Designing an antibody against a YtkA-like protein

The target was a YtkA-like domain-containing protein from Rhizocola hellebori, and the binder was an antibody Fv.

Target sequence: MTRRLPVPLLLAGLMMLTACQAPPPVSLDEKTASYSVSLQLDGATLGQRTATIELSGPEPSQVVLSPAMRQMGMTGPEALATKVDEGRYEARGEFFSMLGGWEIAVRIDGPSGQEVATFDVEVVP

Starting design: VH: QVQLQQSGAELVRPGTSVKVSCKASGYDITYYVLEWIKQRPGQGLEWIGVIEPYQSLTNYNEKFRVKATLTADKSSSTAYMQLSSLTSDDSAVYFCARNNLRYWGQGTLVTVSA VL: DIVMTQAAPSVPVTPGESVSISCRSSKSLLANDGDNQLFWFLQRPGQSPQVLIYRATRRYSGVPDRFSGSGSGTAFTLRISRVEAEDVGVYYCMQDLELPATFGSGTRLEIK

Predicted starting complex, target first:
């Protein structure tokens, strides 16, 4: 097989390469009344994650991520996103405690009041 | 293609137990929670509960907490629902479903008959 | 538990016309993010339920645009324009704001 090509070493190499690969990042876009919101995760997986939020709109006073999994009746920890550049915020946390479909609510406290963008994220191993 | 294939119809006696299977194909069963739904003939739908197969975490509708037990076997890509102490009220079609009830199995008819 | 009420057990329709199906909840389904946690399903005879609408107004991919959802809080409507023969079946609303998820009793769409 092309998968039979070879060789125990190739199989070992493939397994090592697969084992060393980081989970693929996830990028999602939503809009609110005042904002275009981009959410980027360094992986839709369990464990410590970094979320990057890019905002196009008026400077907010606070940005918070709230993860939830409605079909299981669960929430993850809320995370305050800190400004790291113009229009760019980062939050870290263990957002996901199990596999499956999660919602991340990005709550933006802006000059016109609170606005929320909700992102659907499928969490995998 | 994502497919949830359920076990065949069951004709069982009151006071016994039955185990319904839901075999997943076209995806890794550990990636998604599975939900179970009851439909009695000519009646609406009731949510029984949910299982997360990777860690075997469950959450049940309180009405079914004693009646139903949800399990999953990762190696066979199969989820199970066991119904205990069967009565005529348990006669229904039972569905498994995935992805916030987007993908459904074909249903399993359970008939409890004296 | 949140009670979901579909007052009409059936609604008749002439093919090509429009119809609306109503659903009420015993509690507001409006979540903190401004979305209503309300689904619409169609179950055709002999088939499993099929989801049409989520978050009260959003169509799943592959669902024809003649299906539309509206409403907020405790009152919701599914509208079907230009009804076709394949639309025959029972329509259910469902909430997942709070577990257990609960369904309405269903409304059968019948061709006149």
């Amino acid at each position: 097989m092309t998968r039979r090509l070879p060789v125990p070493l190739l199989l070992a190499g493939l397994m090592m390469l697969t084992a060393c690969q980081a989970p693929p990042p996830v990028s999602l876009d939503e809009k609110t009344a005042s904002y275009s919101v981009s959410l980027q995760l360094d992986g839709a997986t369990l464990g410590q994650r970094t979320a990057t939020i890019e905002l196009s709109g008026p400077e907010p006073s606070q940005v918070v991520l709230s993860p939830a999994m409605r079909q299981m009746g669960m929430t993850g920890p809320e995370a305050l996103a800190t400004k790291v550049d113009e229009g760019r915020y980062e939050a870290r946390g263990e957002f996901f405690s199990m596999l499956g479909g999660w919602e991340i609510a990005v709550r933006i406290d802006g000059p016109s009041g609170q606005e929320v963008a909700t992102f659907d994220v499928e969490v995998v191993p | 293609q994502v497919q949830l294939q359920q076990s065949g119809a069951e004709l069982v006696r009151p006071g016994t137990s039955v185990k319904v299977s839901c075999k997943a194909s076209g995806y890794d069963i550990t990636y998604y929670v599975l939900e179970w739904i009851k439909q009695r003939p000519g009646q609406g739908l009731e949510w029984i509960g949910v299982i997360e197969p990777y860690q075997s975490l469950t959450n049940y509708n309180e009405k079914f907490r004693v009646k139903a037990t949800l399990t999953a076997d990762k190696s066979s890509s199969t989820a199970y629902m066991q119904l205990s102490s069967l009565t005529s009220d348990d006669s229904a079609v039972y569905f498994c479903a995935r992805n916030n009830l987007r993908y459904w199995g074909q249903g399993t008819l359970v008939t409890v008959s004296a | 538990d949140i009670v979901m009420t579909q007052a009409a057990p059936s609604v008749p329709v002439t093919p090509g016309e429009s119809v609306s199906i109503s659903c009420r909840s015993s509690k507001s389904l409006l979540a903190n993010d401004g979305d209503n946690q309300l689904f619409w399903f169609l179950q055709r005879p002999g088939q499993s339920p099929q989801v049409l609408i989520y978050r009260a107004t959003r169509r799943y991919s592959g669902v024809p645009d003649r299906f539309s959802g509206s409403g907020s809080g405790t009152a919701f409507t599914l509208r079907i324009s230009r009804v076709e023969a394949e639309d025959v079946g029972v329509y259910y609303c469902m909430q997942d704001l709070e577990l257990p998820a609960t369904f309405g009793s269903g409304t059968r769409l019948e061709i006149k």

The site included a short helix from R70 to M72, loops at S97 to G100 and V123 to P125, and strands bearing E103, V116, T118, D120 and E122. Binder residues are prefixed H: (heavy chain) or L: (light chain) and numbered sequentially along each chain, while target residues have no prefix. All structures and outcomes here were computed, not measured in an assay.

1. The first design combined H:L57V and L:D35M. The leucine had rested against M98, and the aspartate had grazed T118. This binder was predicted to hold the target more tightly than the start and became the running best. H:V57 touched both M72 and M98, while L:M35 found no lasting partner. A compact hydrophobic group between the methionines may have helped, as may shedding a charge near the acidic strands.

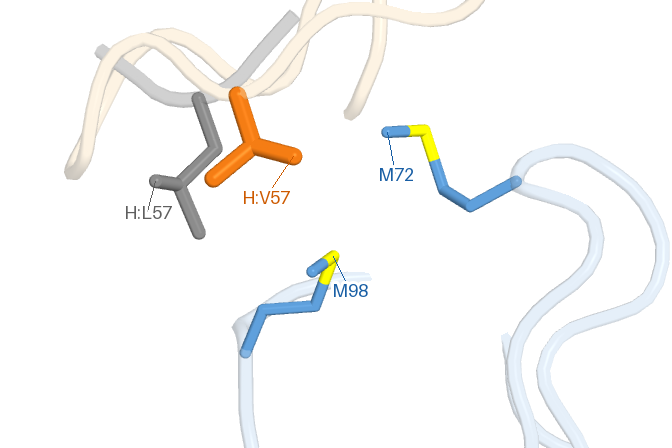
H:L57V beside M72 and M98, with the old side chain gray, the new one orange and target residues blue. In every panel, a dashed line is a polar contact in that particular model; the text follows the consensus of the predictions, so the two can differ.

2. Next came H:V33L, H:N99D, L:N32K and L:L99N. H:V33 had sat against Q71 and M72, and the other positions had lightly touched E122, V116 and the R70 to G73 stretch, respectively. The predicted interface was less stable, and the design was dropped. No reliable binding arrangement emerged, so crowding at the helix or repulsion between H:D99 and E122 can only be guesses.

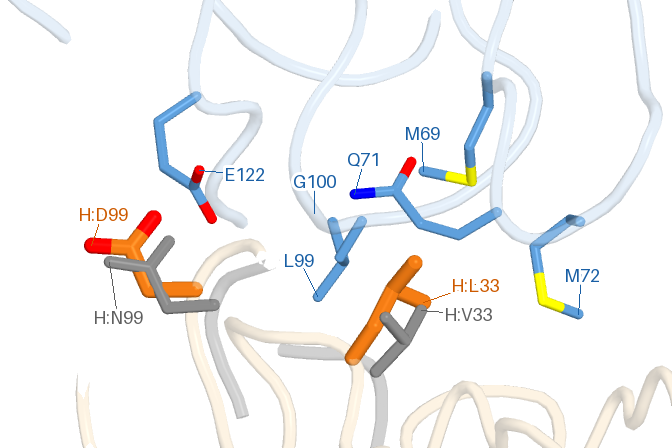
H:V33L and H:N99D, shown with M69, Q71, M72 and E122.

3. This design carried H:Y31W, H:Y32H, H:E52Q and L:N32Y. The tyrosines had touched P125 and E122, respectively, the glutamate had lain against M72 and M98, and the asparagine had brushed V116. Predicted binding improved, and all four were kept. H:W31 covered V124 and P125 and made a backbone hydrogen bond with G100. H:H32 hydrogen-bonded to E122, H:Q52 bonded to the L99 backbone, and L:Y32 met A105. Neutral glutamine plausibly suited the methionines better than a charge did, though no substitution could be credited alone.

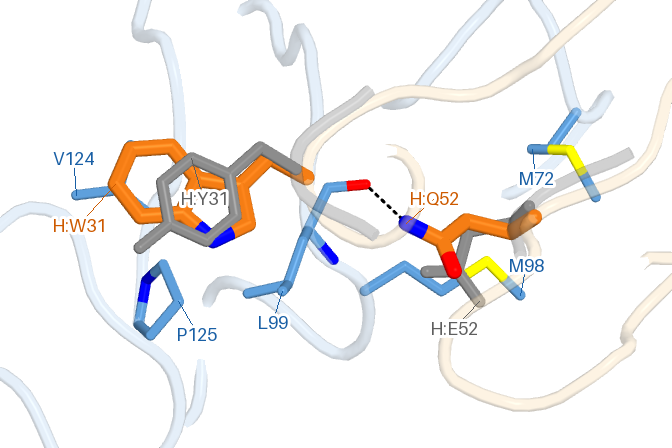
H:Y31W and H:E52Q among M72, M98, L99, V124 and P125.

4. The light chain received L:A31E, L:G34V and L:A101L. The alanine at L:31 had skimmed R70, and the other two had no regular partner. The substitutions boosted predicted affinity and entered the running best. L:E31 formed a salt bridge with R70, despite lying near the like-charged E103, and L:V34 settled against V116. L:L101 stayed out of steady contact. The added charge pairing and hydrophobic contact were both plausible contributors.

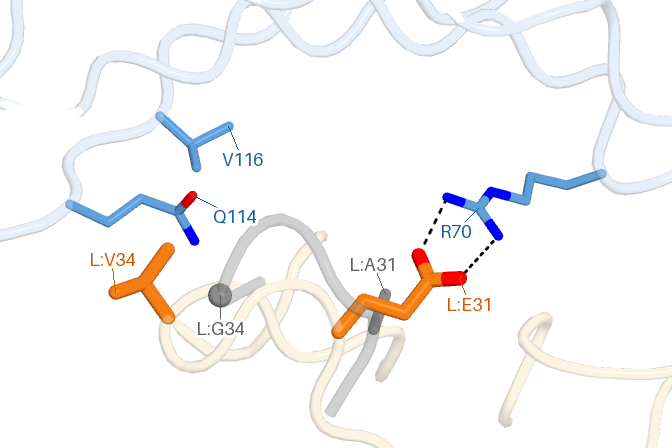
L:A31E and L:G34V with R70, Q114 and V116, the old binder overlaid on the new pose.

5. H:W31R, H:Y54N and L:D33G replaced a tryptophan lying over V124 and P125, a tyrosine against L99 and an aspartate just reaching Q114. In the model, this design bound much like the running best, which stayed in place. H:R31 kept P125 and the backbone bond to G100, H:N54 only brushed L99, and L:G33 had no steady contact. Neither ring seemed essential, perhaps in part because a main-chain bond can survive a change of side chain.

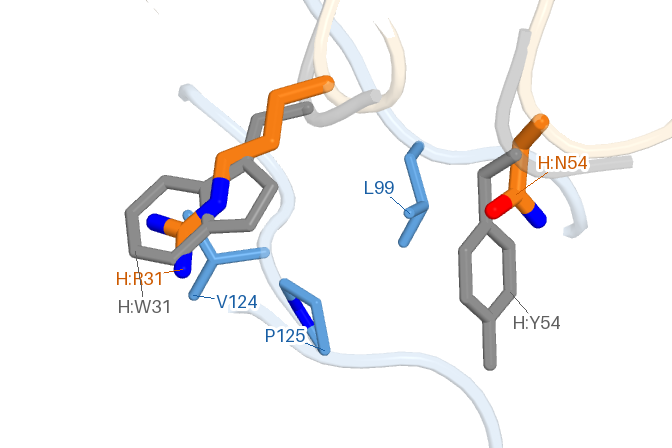
H:W31R and H:Y54N near L99, V124 and P125.

6. L:Y32F was paired with L:V34T. The tyrosine had lain across S66, A105 and R107, with a backbone hydrogen bond to Q114, and the valine had touched V116. The modelled interface was about as stable as before, and neither substitution was adopted. L:F32 covered the same patch without the Q114 bond, and L:T34 only skimmed Q114 and V116. The tyrosine hydroxyl appeared dispensable.

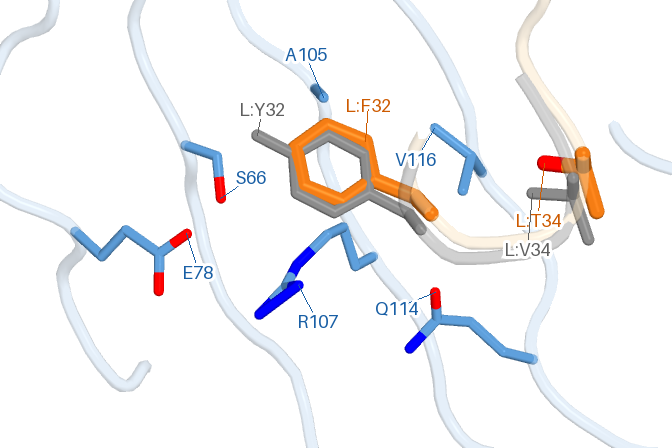
L:Y32F and L:V34T with S66, A105, R107, Q114 and V116.

7. H:Q52M and H:Q55I changed two glutamines that touched M98 and hydrogen-bonded to the backbone of L99 and S97, respectively. Predicted binding suffered, so the glutamines stayed. H:M52 contacted M72, M98 and L99, and H:I55 still met M98, but both hydrogen bonds were gone. The likely lesson was that a loop with greasy side chains can still need polar partners for its exposed backbone.

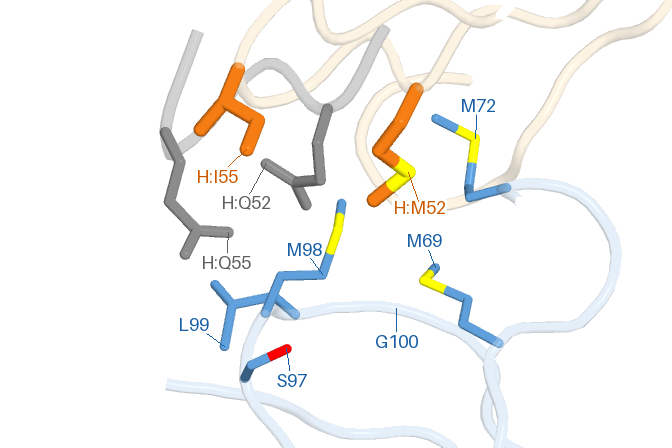
H:Q52M and H:Q55I around M72, S97, M98 and L99.

8. This design combined L:Y32E, L:V34M and L:L99Q. The tyrosine had covered S66, A105 and R107 and bonded to Q114, the valine had met V116, and the leucine had rested on M72 and G73. Computed affinity was largely spared, and the running best stood. L:E32 shifted to V116, L:M34 lost steady contact, and L:Q99 hydrogen-bonded to the Q71 backbone. L:D33 also gained a bond to T118, so new polar contacts may have offset the lost packing.

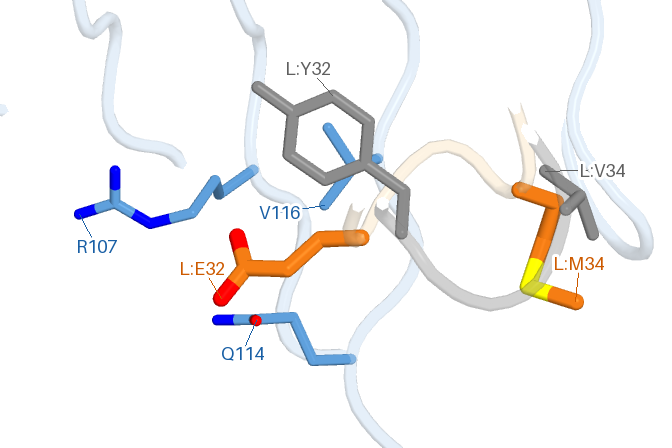
L:Y32E and L:V34M with R107, Q114 and V116, the old binder overlaid on the new pose.

9. H:N59M, L:V34S and L:L99W came next. The asparagine had hydrogen-bonded to the M72 backbone, the valine had touched V116, and the leucine had met M72 and G73. The binder was predicted to hold the target more loosely and was set aside. H:M59 and L:S34 kept only faint contact, while L:W99 spread over Q71 to G73. Since L:34 had tolerated other changes, the lost backbone bond or the tryptophan's bulk seemed the likelier cause.

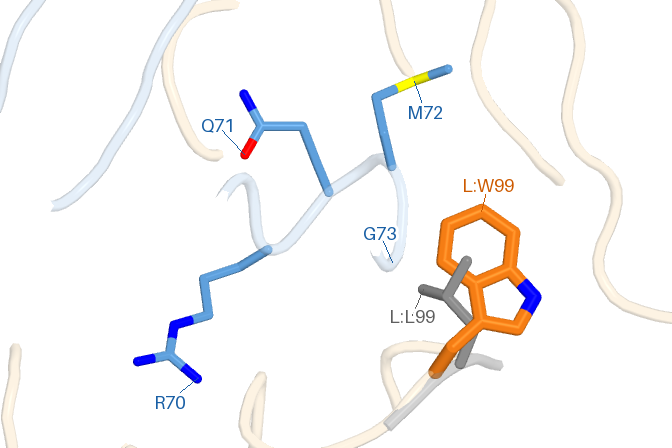
L:L99W beside R70, Q71, M72 and G73.

10. H:T30I and L:E31Q altered a threonine grazing L99 and the glutamate that paired with R70 near E103. The interface was modelled as roughly equal in stability, leaving the running best unchanged. H:I30 still only grazed L99, and L:Q31 hydrogen-bonded to R70. Losing the salt bridge may have been balanced by relieving repulsion from E103.

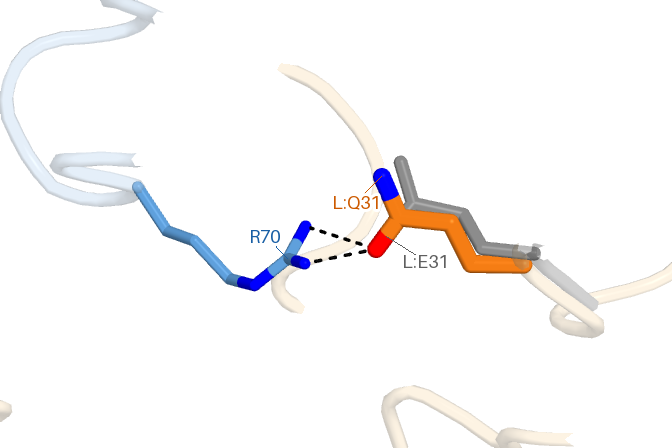
L:E31Q next to R70.

11. H:T58I accompanied L:R55K. The threonine had no lasting contact, whereas the arginine had formed salt bridges with E103 and D120 and a hydrogen bond with T118. Binding improved in the prediction, and both were carried forward. H:I58 remained without a partner. L:K55 kept the E103 bridge, though close to the like-charged R70, and H:R102 took up D120. Sharing the acids between the chains may have helped, but the contacts did not clearly explain the gain.

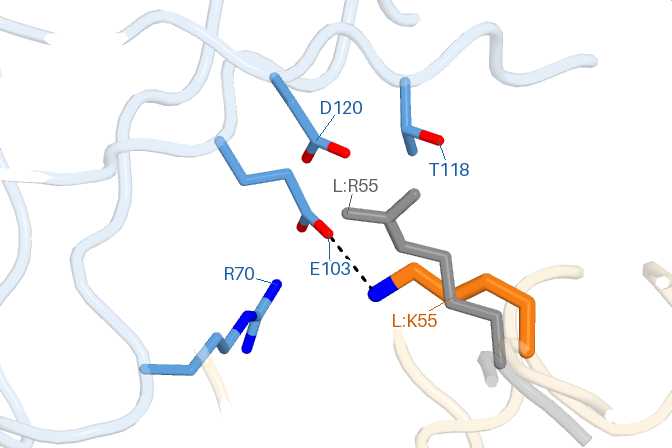
L:R55K among R70, E103, T118 and D120.

12. H:V33S and L:K55R replaced the valine nestled against M69, Q71 and M72 and the lysine paired with E103. The substitutions compromised predicted affinity and were discarded. H:S33 hydrogen-bonded to Q71 and still touched M72 but lost M69, while L:R55 again bridged E103 and D120. A small polar group probably fitted the methionine-rich surface less well, although the arginine could also have contributed.

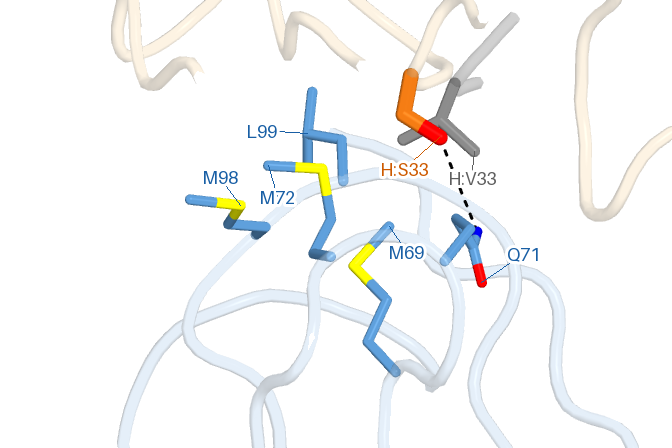
H:V33S with M69, Q71, M72, M98 and L99.

13. H:H32R and L:K55N changed the histidine hydrogen-bonded to E122 and the lysine bridging to E103. Looser binding was predicted, and the running best was retained. H:R32 gained a salt bridge with E122, but L:N55 merely brushed T118, and H:R102 lost D120. One inference was that pairing with E122 could not make up for losing the bridges to E103 and D120.

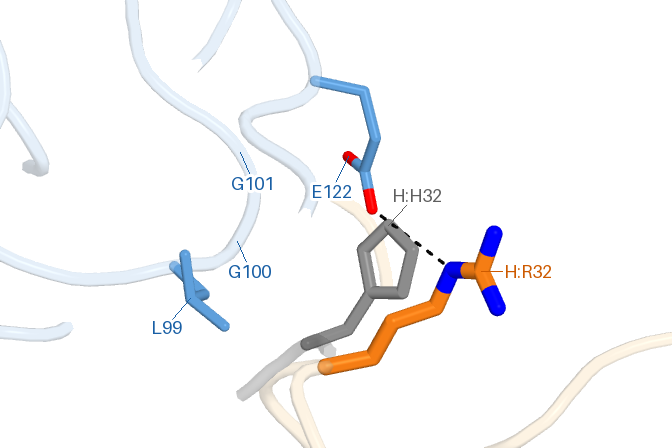
H:H32R near L99, G100, G101 and E122.

14. L:D33E was combined with L:K55R. The aspartate had just reached Q114, and the lysine had paired with E103. The computed interface was about as stable as before, so neither was kept. L:E33 still only skimmed Q114, while L:R55 bridged both E103 and D120, and H:R102 lost its bridge. Either basic residue therefore seemed workable at L:55. That pointed to H:V33S as the liability in design 12 and left open a role for H:T58I in design 11.

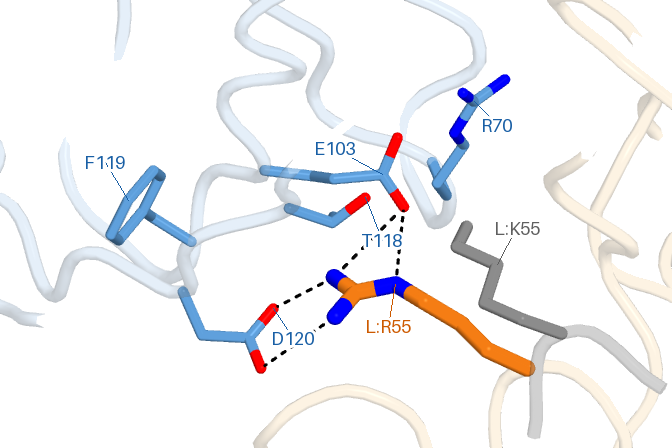
L:K55R with R70, E103, T118 and D120.

15. This design carried H:Y54W, H:N59S, H:N100F and L:Y32F. H:Y54 had touched L99, H:N59 had bonded to the M72 backbone, H:N100 had brushed R70 and Q71, and L:Y32 had met A105, R107 and Q114. Predicted binding suffered, and the design was dropped. H:W54 stayed on L99, H:F100 pressed against R70 and Q71, and L:F32 met S66, A105 and V116, keeping the Q114 bond. H:S59 lost steady contact. As in design 9, the missing M72 bond was a suspect, but so was added bulk by the helix.

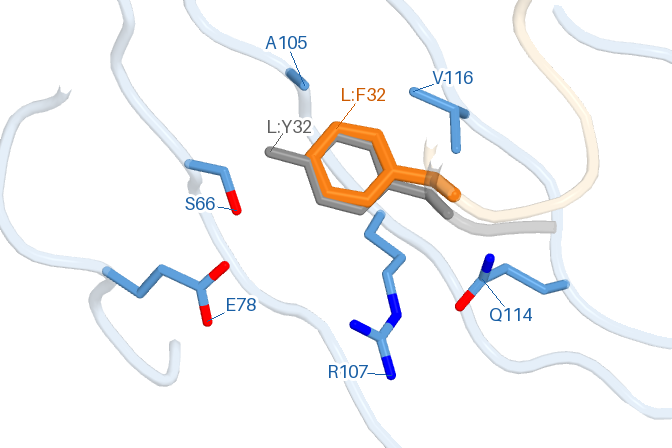
L:Y32F with S66, A105, R107, Q114 and V116.

The overall best was design 11, which gathered the substitutions from designs 1, 3, 4 and 11. It was predicted to bind far better than the start, with a confidently modelled interface.

Final design: VH: QVQLQQSGAELVRPGTSVKVSCKASGYDITWHVLEWIKQRPGQGLEWIGVIQPYQSVINYNEKFRVKATLTADKSSSTAYMQLSSLTSDDSAVYFCARNNLRYWGQGTLVTVSA VL: DIVMTQAAPSVPVTPGESVSISCRSSKSLLEYDVMNQLFWFLQRPGQSPQVLIYKATRRYSGVPDRFSGSGSGTAFTLRISRVEAEDVGVYYCMQDLELPLTFGSGTRLEIK

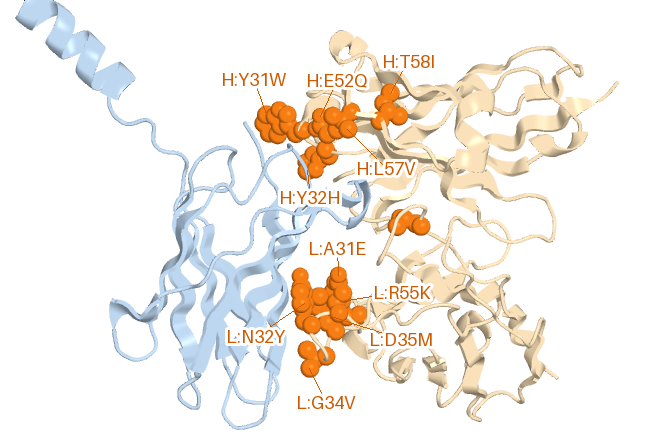
The final complex, with the target pale blue, the binder pale orange and side chains differing from the start as orange spheres.

The predictions favored compact hydrophobic side chains around M69, M72 and M98, as at H:V33 and H:V57, together with neutral amides that reached the target's backbone: H:Q52 and H:Q55 at the S97 to L99 loop, and H:N59 at M72. On the acidic strands, they favored lysine or arginine at L:55 for E103, a basic partner for D120 and a hydrogen-bonding residue at H:32 for E122. R70 accepted either glutamate or glutamine at L:31, and H:31, H:54, L:32 and L:34 tolerated varied side chains.

Since substitutions always came in groups, the cautions are inferences. The predictions argued against trading the backbone-binding amides for hydrophobic or shorter residues, replacing H:V33, removing the positive charge at L:55, and placing large aromatics against the R70 to M72 helix.